Edits to a minibinder against Tripartite motif-containing protein 2-like

The target is Tripartite motif-containing protein 2-like, from Branchiostoma.

Target sequence: MADKRGKNSDGKKNTEKEETIEMVRFGGRGSRKTEFRRPTGVAVSQASEIFIADCSNERIMVCDTRGKVVRMFNTAVKGIFKAKLFKPHDVTVDKDGNLWVVGTIIVNEKKLLYDNLLVQFSTEGRFLTKLDLPLTGVTSGVAVRPCIFPPDPPAPKATSSSKKKSSTSEEKEEKVAVYPANPLEIVFTDQRSRMVERKGYSESCVNVITPDGEPVKVVGPRNTRKPTGVAVNQKGDLYVTDSWLHCVHVFMEGREVTKKYKKFGRFGSGDGQLDSPHGICLDLKGNVIVVDRGNWRVSVFDSEGKFVRHIMTDMPDLCAVAAGPNFLVVTCVGHCGTDTATIIPYSQ

Starting binder sequence: GKYNRMAFEAERLLQRGEFDAFERKFIRYLEEIIDDPSVDLEDILFAVREFIGQLENDAEAALSFMENPELRRRFERVLEKLHERMANR

All structures and outcomes here are computed predictions, and none has been confirmed by experiment.

1. What happens when the binder changes F to Q at position 46 and M to Y at position 86? It ranks far worse, so the starting sequence remains the working design. Binder F46 lies against target R38, and binder M86 against target E109 and K110. The variant cannot be placed reliably on the target, and neither edit can be blamed alone.

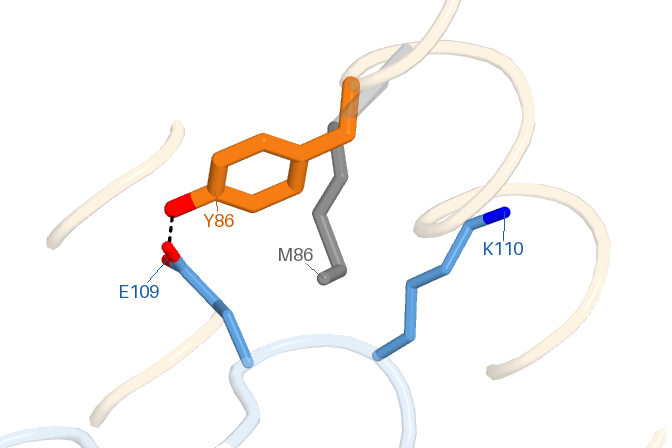
M to Y at position 86 near target E109 and K110, with the old side chain gray, the new one orange and target residues blue. In every panel, a dashed line is a polar contact in that particular model; some don't hold up in repeat predictions, and the text doesn't count them.

2. What does Q to H at position 54 do? The modelled interface improves, and the edit is kept. The glutamine, in the third helix, only grazes target R192 and W244, whereas histidine rests against W244, perhaps because its flat ring suits the indole. Binder Q15 also gains a hydrogen bond to that tryptophan's backbone, though binder N57 loses one to target S202.

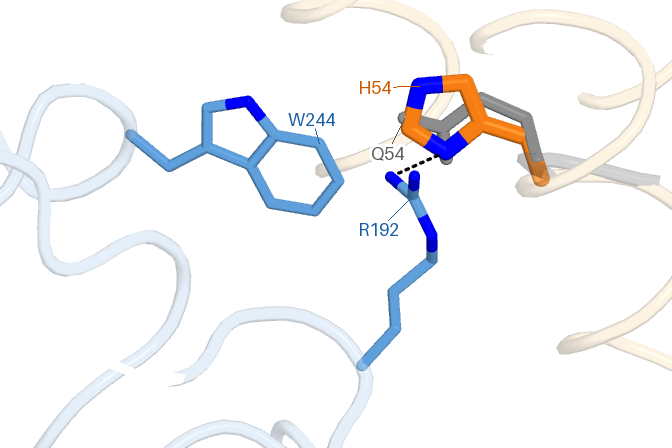
Q to H at position 54, with target R192 and W244.

3. How does E to P at position 11 fare? It is predicted to impair binding and is dropped. The glutamate, in the first helix, forms a salt bridge with target K226 and a hydrogen bond to target W244. Proline makes neither, and the binder shifts, possibly also because proline strains the helix.

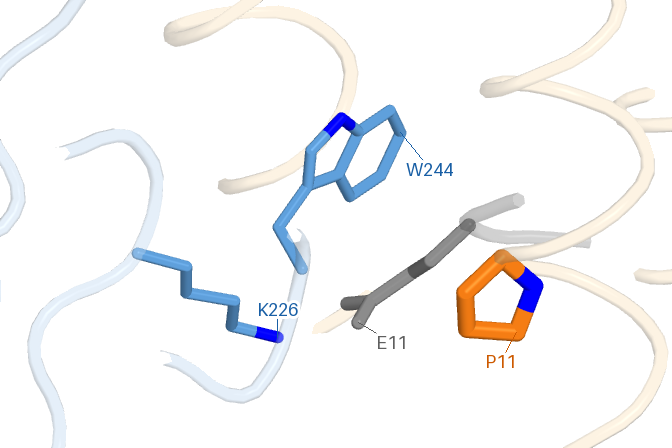
E to P at position 11, with target K226 and W244.

4. What about E to D at position 11? This also ranks worse, so glutamate stays. Aspartate retains the salt bridge with target K226 but loses the hydrogen bond to target W244, and binder H54 loses its contact with that ring. Charge alone seems insufficient without glutamate's reach.

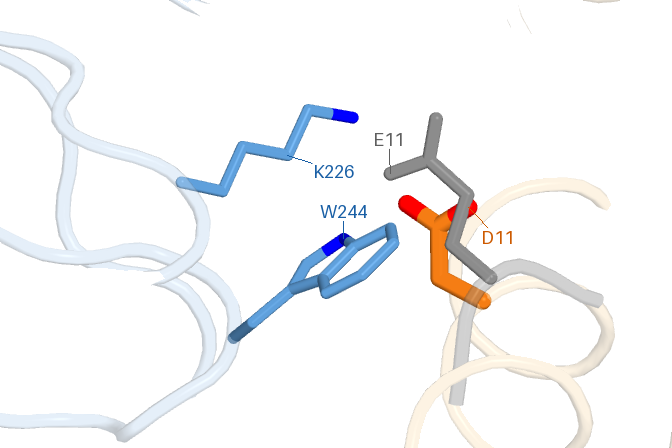
E to D at position 11, beside target K226 and W244.

5. What follows from V to Y at position 39? The variant is predicted to bind more weakly and is set aside. Either side chain at this loop position contacts target H335, but with tyrosine there, binder Y3 loses target H335 and C336. The larger ring may crowd its neighbour.

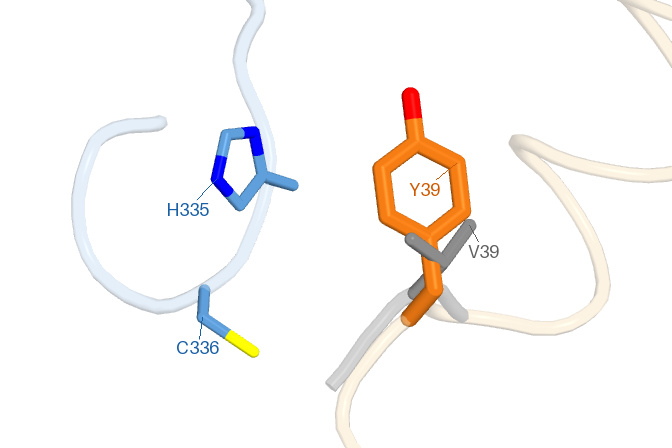
V to Y at position 39, with target H335 and C336.

6. What is the effect of E to Q at position 50? It is expected to reduce affinity and is not kept. The glutamate, in the third helix, pairs with target R192, while neutral glutamine finds no lasting partner, suggesting that the charge matters in this pose. Binder E11 also loses its hydrogen bond to target W244.

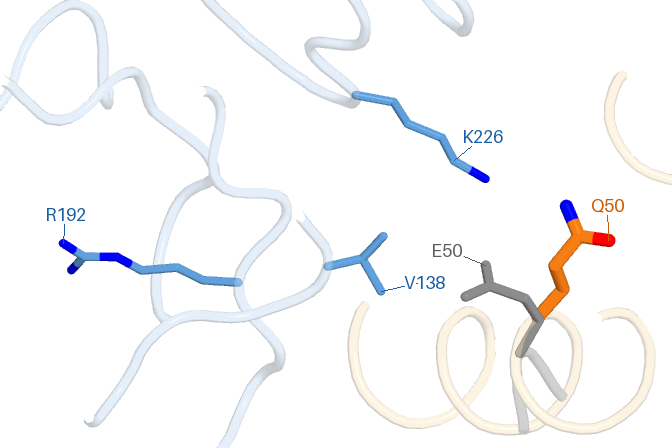
E to Q at position 50, with target V138, R192 and K226.

7. How do D to N at position 36 and D to S at position 43 fare together? The pair ranks better, and both enter the working design. Loop position 36 only brushes target C336, before and after. In the third helix, position 43 trades salt bridges with target R29 and R38 for a hydrogen bond to R38, staying against target H335. These contacts do not readily explain the gain, and neither edit is tested alone.

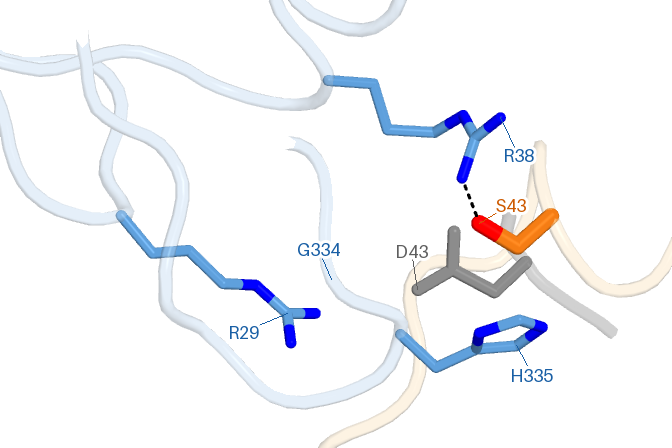
D to S at position 43, with target R29, R38, G334 and H335.

8. What comes of H to F at position 83? The modelled interface deteriorates, so histidine stays. Phenylalanine, in the last helix, reaches target K110 where histidine has no stable partner. However, binder E50 loses its salt bridge with target R192 and binder N57 lets go of target S202, which may outweigh the new contact.

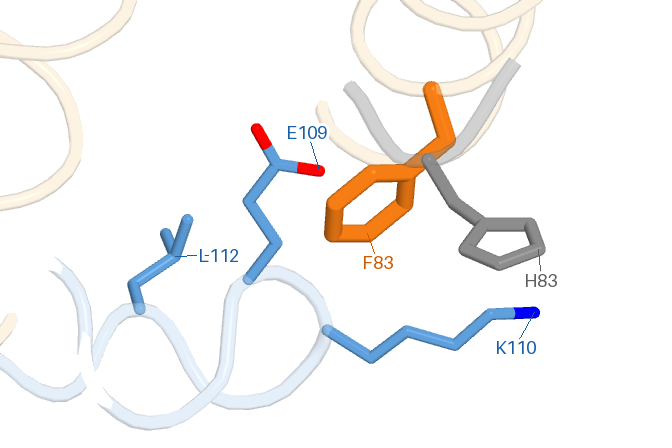
H to F at position 83, with target E109, K110 and L112.

9. And V to I at position 39? It ranks worse, and valine remains. Isoleucine keeps the contact with target H335 and adds target C336, so the contacts leave the result unexplained. Taken with the tyrosine result, it suggests little room for anything larger than valine.

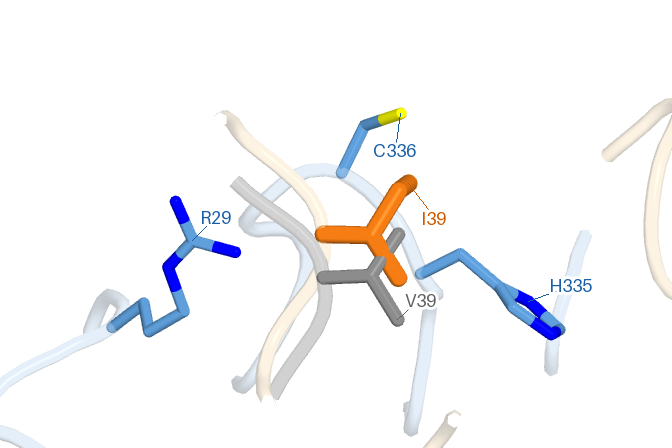
V to I at position 39, with target R29, H335 and C336.

10. What happens with F to M at position 8, S to H at position 43 and M to K at position 86? The variant is predicted to bind more tightly and becomes the working design. Where serine meets only target R38 and H335, histidine also lies against V333 and G334, hydrogen bonding to the target's G334 backbone and D339. Its polar ring seems well suited to these loops. Binder K86 adds a salt bridge with target E109, while binder M8 keeps target S276 and G294 but loses R293. The pose shifts, bringing binder L14 to target M195 and Y201 and parting binder E50 and H54 from target R192 and W244, respectively. No single edit can take the credit.

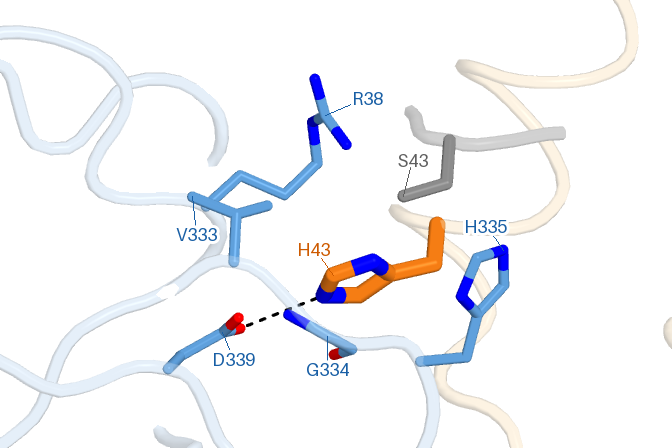
S to H at position 43, with target R38, V333, G334, H335 and D339.

11. What of R to N at position 5, V to F at position 39 and L to V at position 45? Together they rank far worse and are discarded. Beforehand, binder R5 skims target W296, binder V39 meets target H335, and binder L45 meets target L112. The variant has no dependable pose, so crowding at 39 and lost hydrophobic contact at 45 are only possibilities.

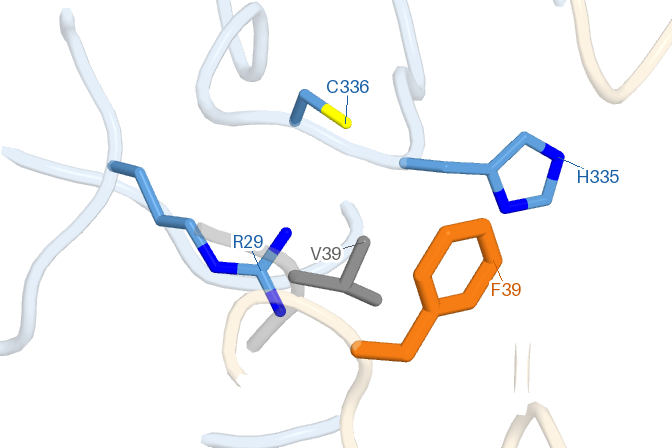
V to F at position 39, with target R29, H335 and C336.

12. How do H to D at position 43, H to Q at position 54 and K to L at position 86 turn out? They are expected to reduce affinity, and none is kept. Aspartate restores salt bridges with target R29 and R38 but gives up the hydrogen bonds to G334 and D339. Position 54 exchanges hydrogen bonds to the backbone of target S193 and M195 for contact with W244, and leucine cannot form a salt bridge with target E109. Binder L14 also loses target M195 and Y201. Any of these losses could contribute.

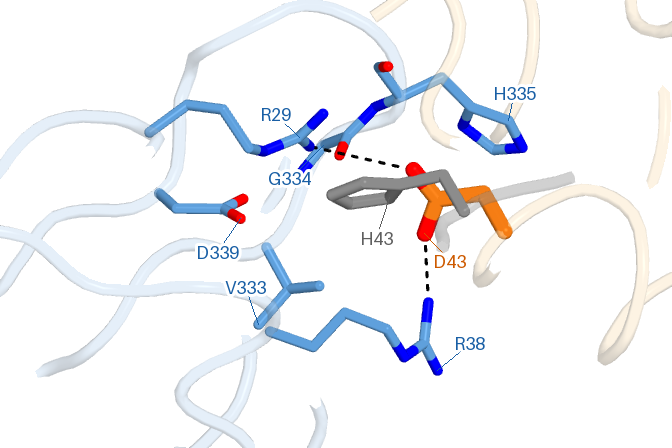
H to D at position 43, with target R29, R38, G334, H335 and D339.

13. What results from E to K at position 23, S to Y at position 38 and L to V at position 82? The modelled interface deteriorates sharply, and all are rejected. The charge reversal in the second helix swaps a salt bridge with target R198 for one with E197. Position 38 keeps its backbone hydrogen bond to target R29, and position 82 loses a marginal contact with target L112. Binder L14 and Q15 both lose hydrogen bonds to target Y201, which may matter more, though the responsible edit is unclear.

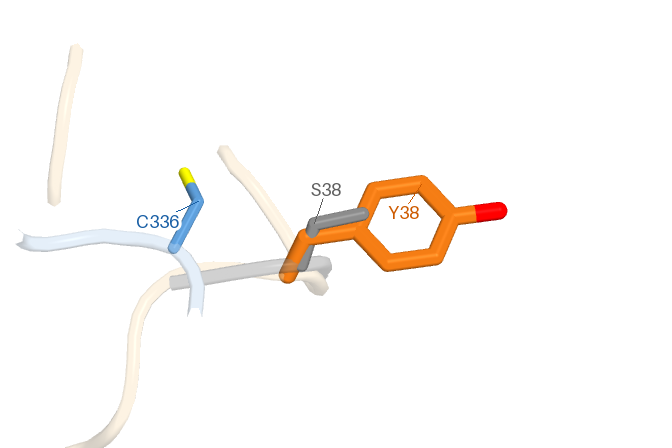
S to Y at position 38, with target C336.

14. What about G to Q at position 53, N to F at position 57 and D to W at position 58? The variant ranks far worse and is dropped. In the working design, the G53 backbone and N57 hydrogen bond to target R194, while binder D58 sits against target K111 and L113. Bulkier residues may not fit around the end of the third helix, but the variant's placement is too uncertain to tell.

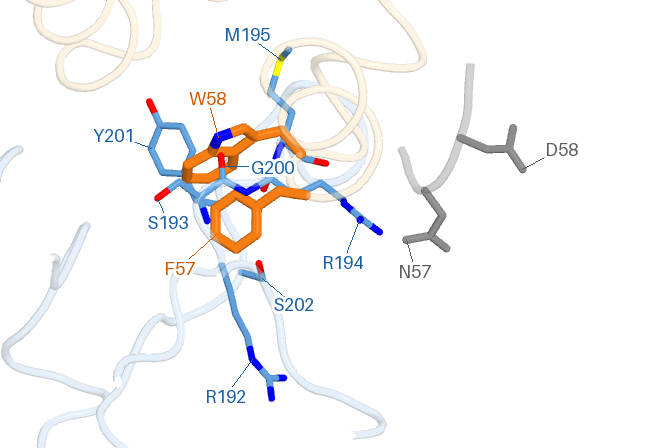
N to F at position 57 and D to W at position 58, laid onto the earlier design's pose, with target R194, M195 and Y201.

15. How does the binder respond to E to P at position 56, N to W at position 57 and E to D at position 60? It is predicted to bind much more weakly, so the working design stands. Positions 56 and 57 lose their hydrogen bonds to target R194, with tryptophan settling against target M195. The shorter acid at 60 loses the salt bridge with target K111. The pose shifts too, taking binder L14 away from target M195 and Y201, so the damage may have several sources.

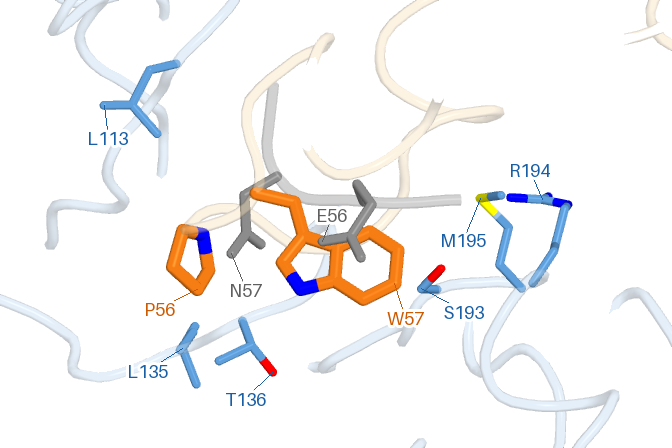
N to W at position 57 and E to P at position 56, with target L113, T136, R194 and M195.

16. What do E to L at position 50 and R to H at position 89 bring? They are predicted to impair binding and are not carried forward. Binder E50 now lacks a stable partner, and leucine scarcely reaches target K226. Histidine removes a positive charge near target R37, which would seem helpful. The cost may be indirect, since binder G17, L45 and R49 lose interactions with target Y201, L112 and T104, respectively.

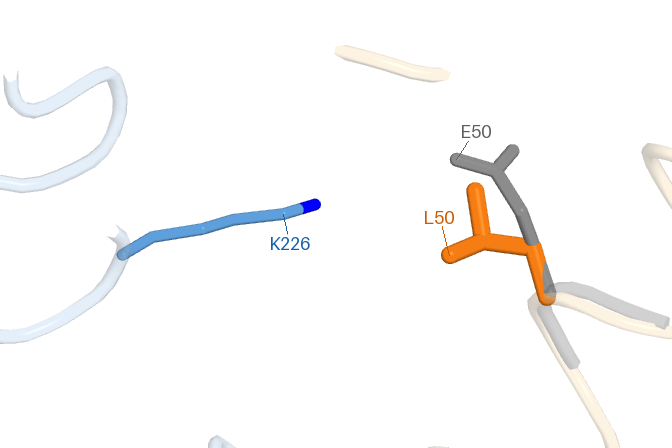
E to L at position 50, with target K226.

17. What does A to W at position 59 do? It ranks worse, and alanine stays. Both residues, in the fourth helix, lie against target K111, but alanine's backbone hydrogen bond with K111 gives way to a bond to the backbone of target K110. Binder H43, L45 and R49 lose interactions with target D339, L112 and T104, respectively, suggesting that the bulky ring unsettles the third helix.

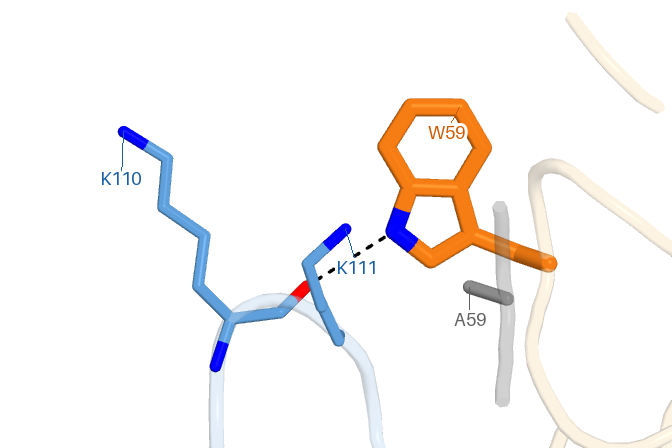
A to W at position 59, with target K110 and K111.

The best design overall comes from step 10 and ranks far better than the start, with a confidently predicted interface. It differs from the starting binder by M8, N36, H43, H54 and K86.

Final binder sequence: GKYNRMAMEAERLLQRGEFDAFERKFIRYLEEIIDNPSVDLEHILFAVREFIGHLENDAEAALSFMENPELRRRFERVLEKLHERKANR

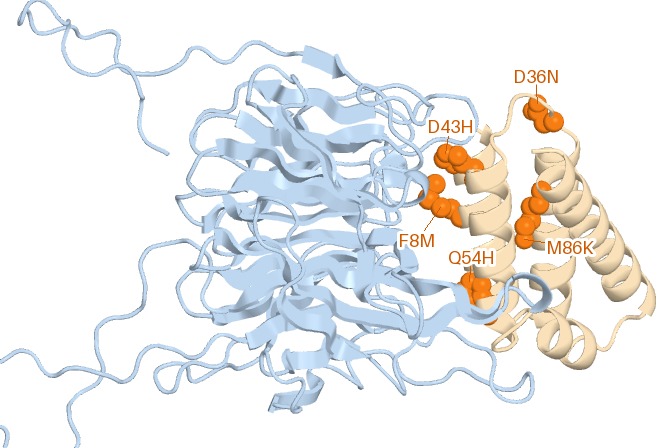
The whole final complex, with the target pale blue, the binder pale orange and side chains that differ from the start as orange spheres.

What does this target want from a binder? In the first helix, the predictions favor glutamate at 11, long enough to reach both target K226 and W244, and leucine at 14 against target M195 and Y201. In the third helix, they favor histidine at 54 and, as part of a combined change, histidine at 43 facing target R38, H335 and D339. Hydrophobic residues at 45 and 46 cover target L112 and R38, and asparagine at 57 bonds to target R194. Acids at 23 and 60 and lysine at 86 complement target R198, K111 and E109, respectively. These supporting positions are edited only in combination, so their individual worth is less certain.

The predictions disfavor proline or a shorter acid at 11, side chains larger than valine at 39, tryptophan at 59, phenylalanine at 83, and combinations that put large aromatic rings at 57 or 58. A new local contact often comes with losses elsewhere, so each edit is best judged across the whole interface.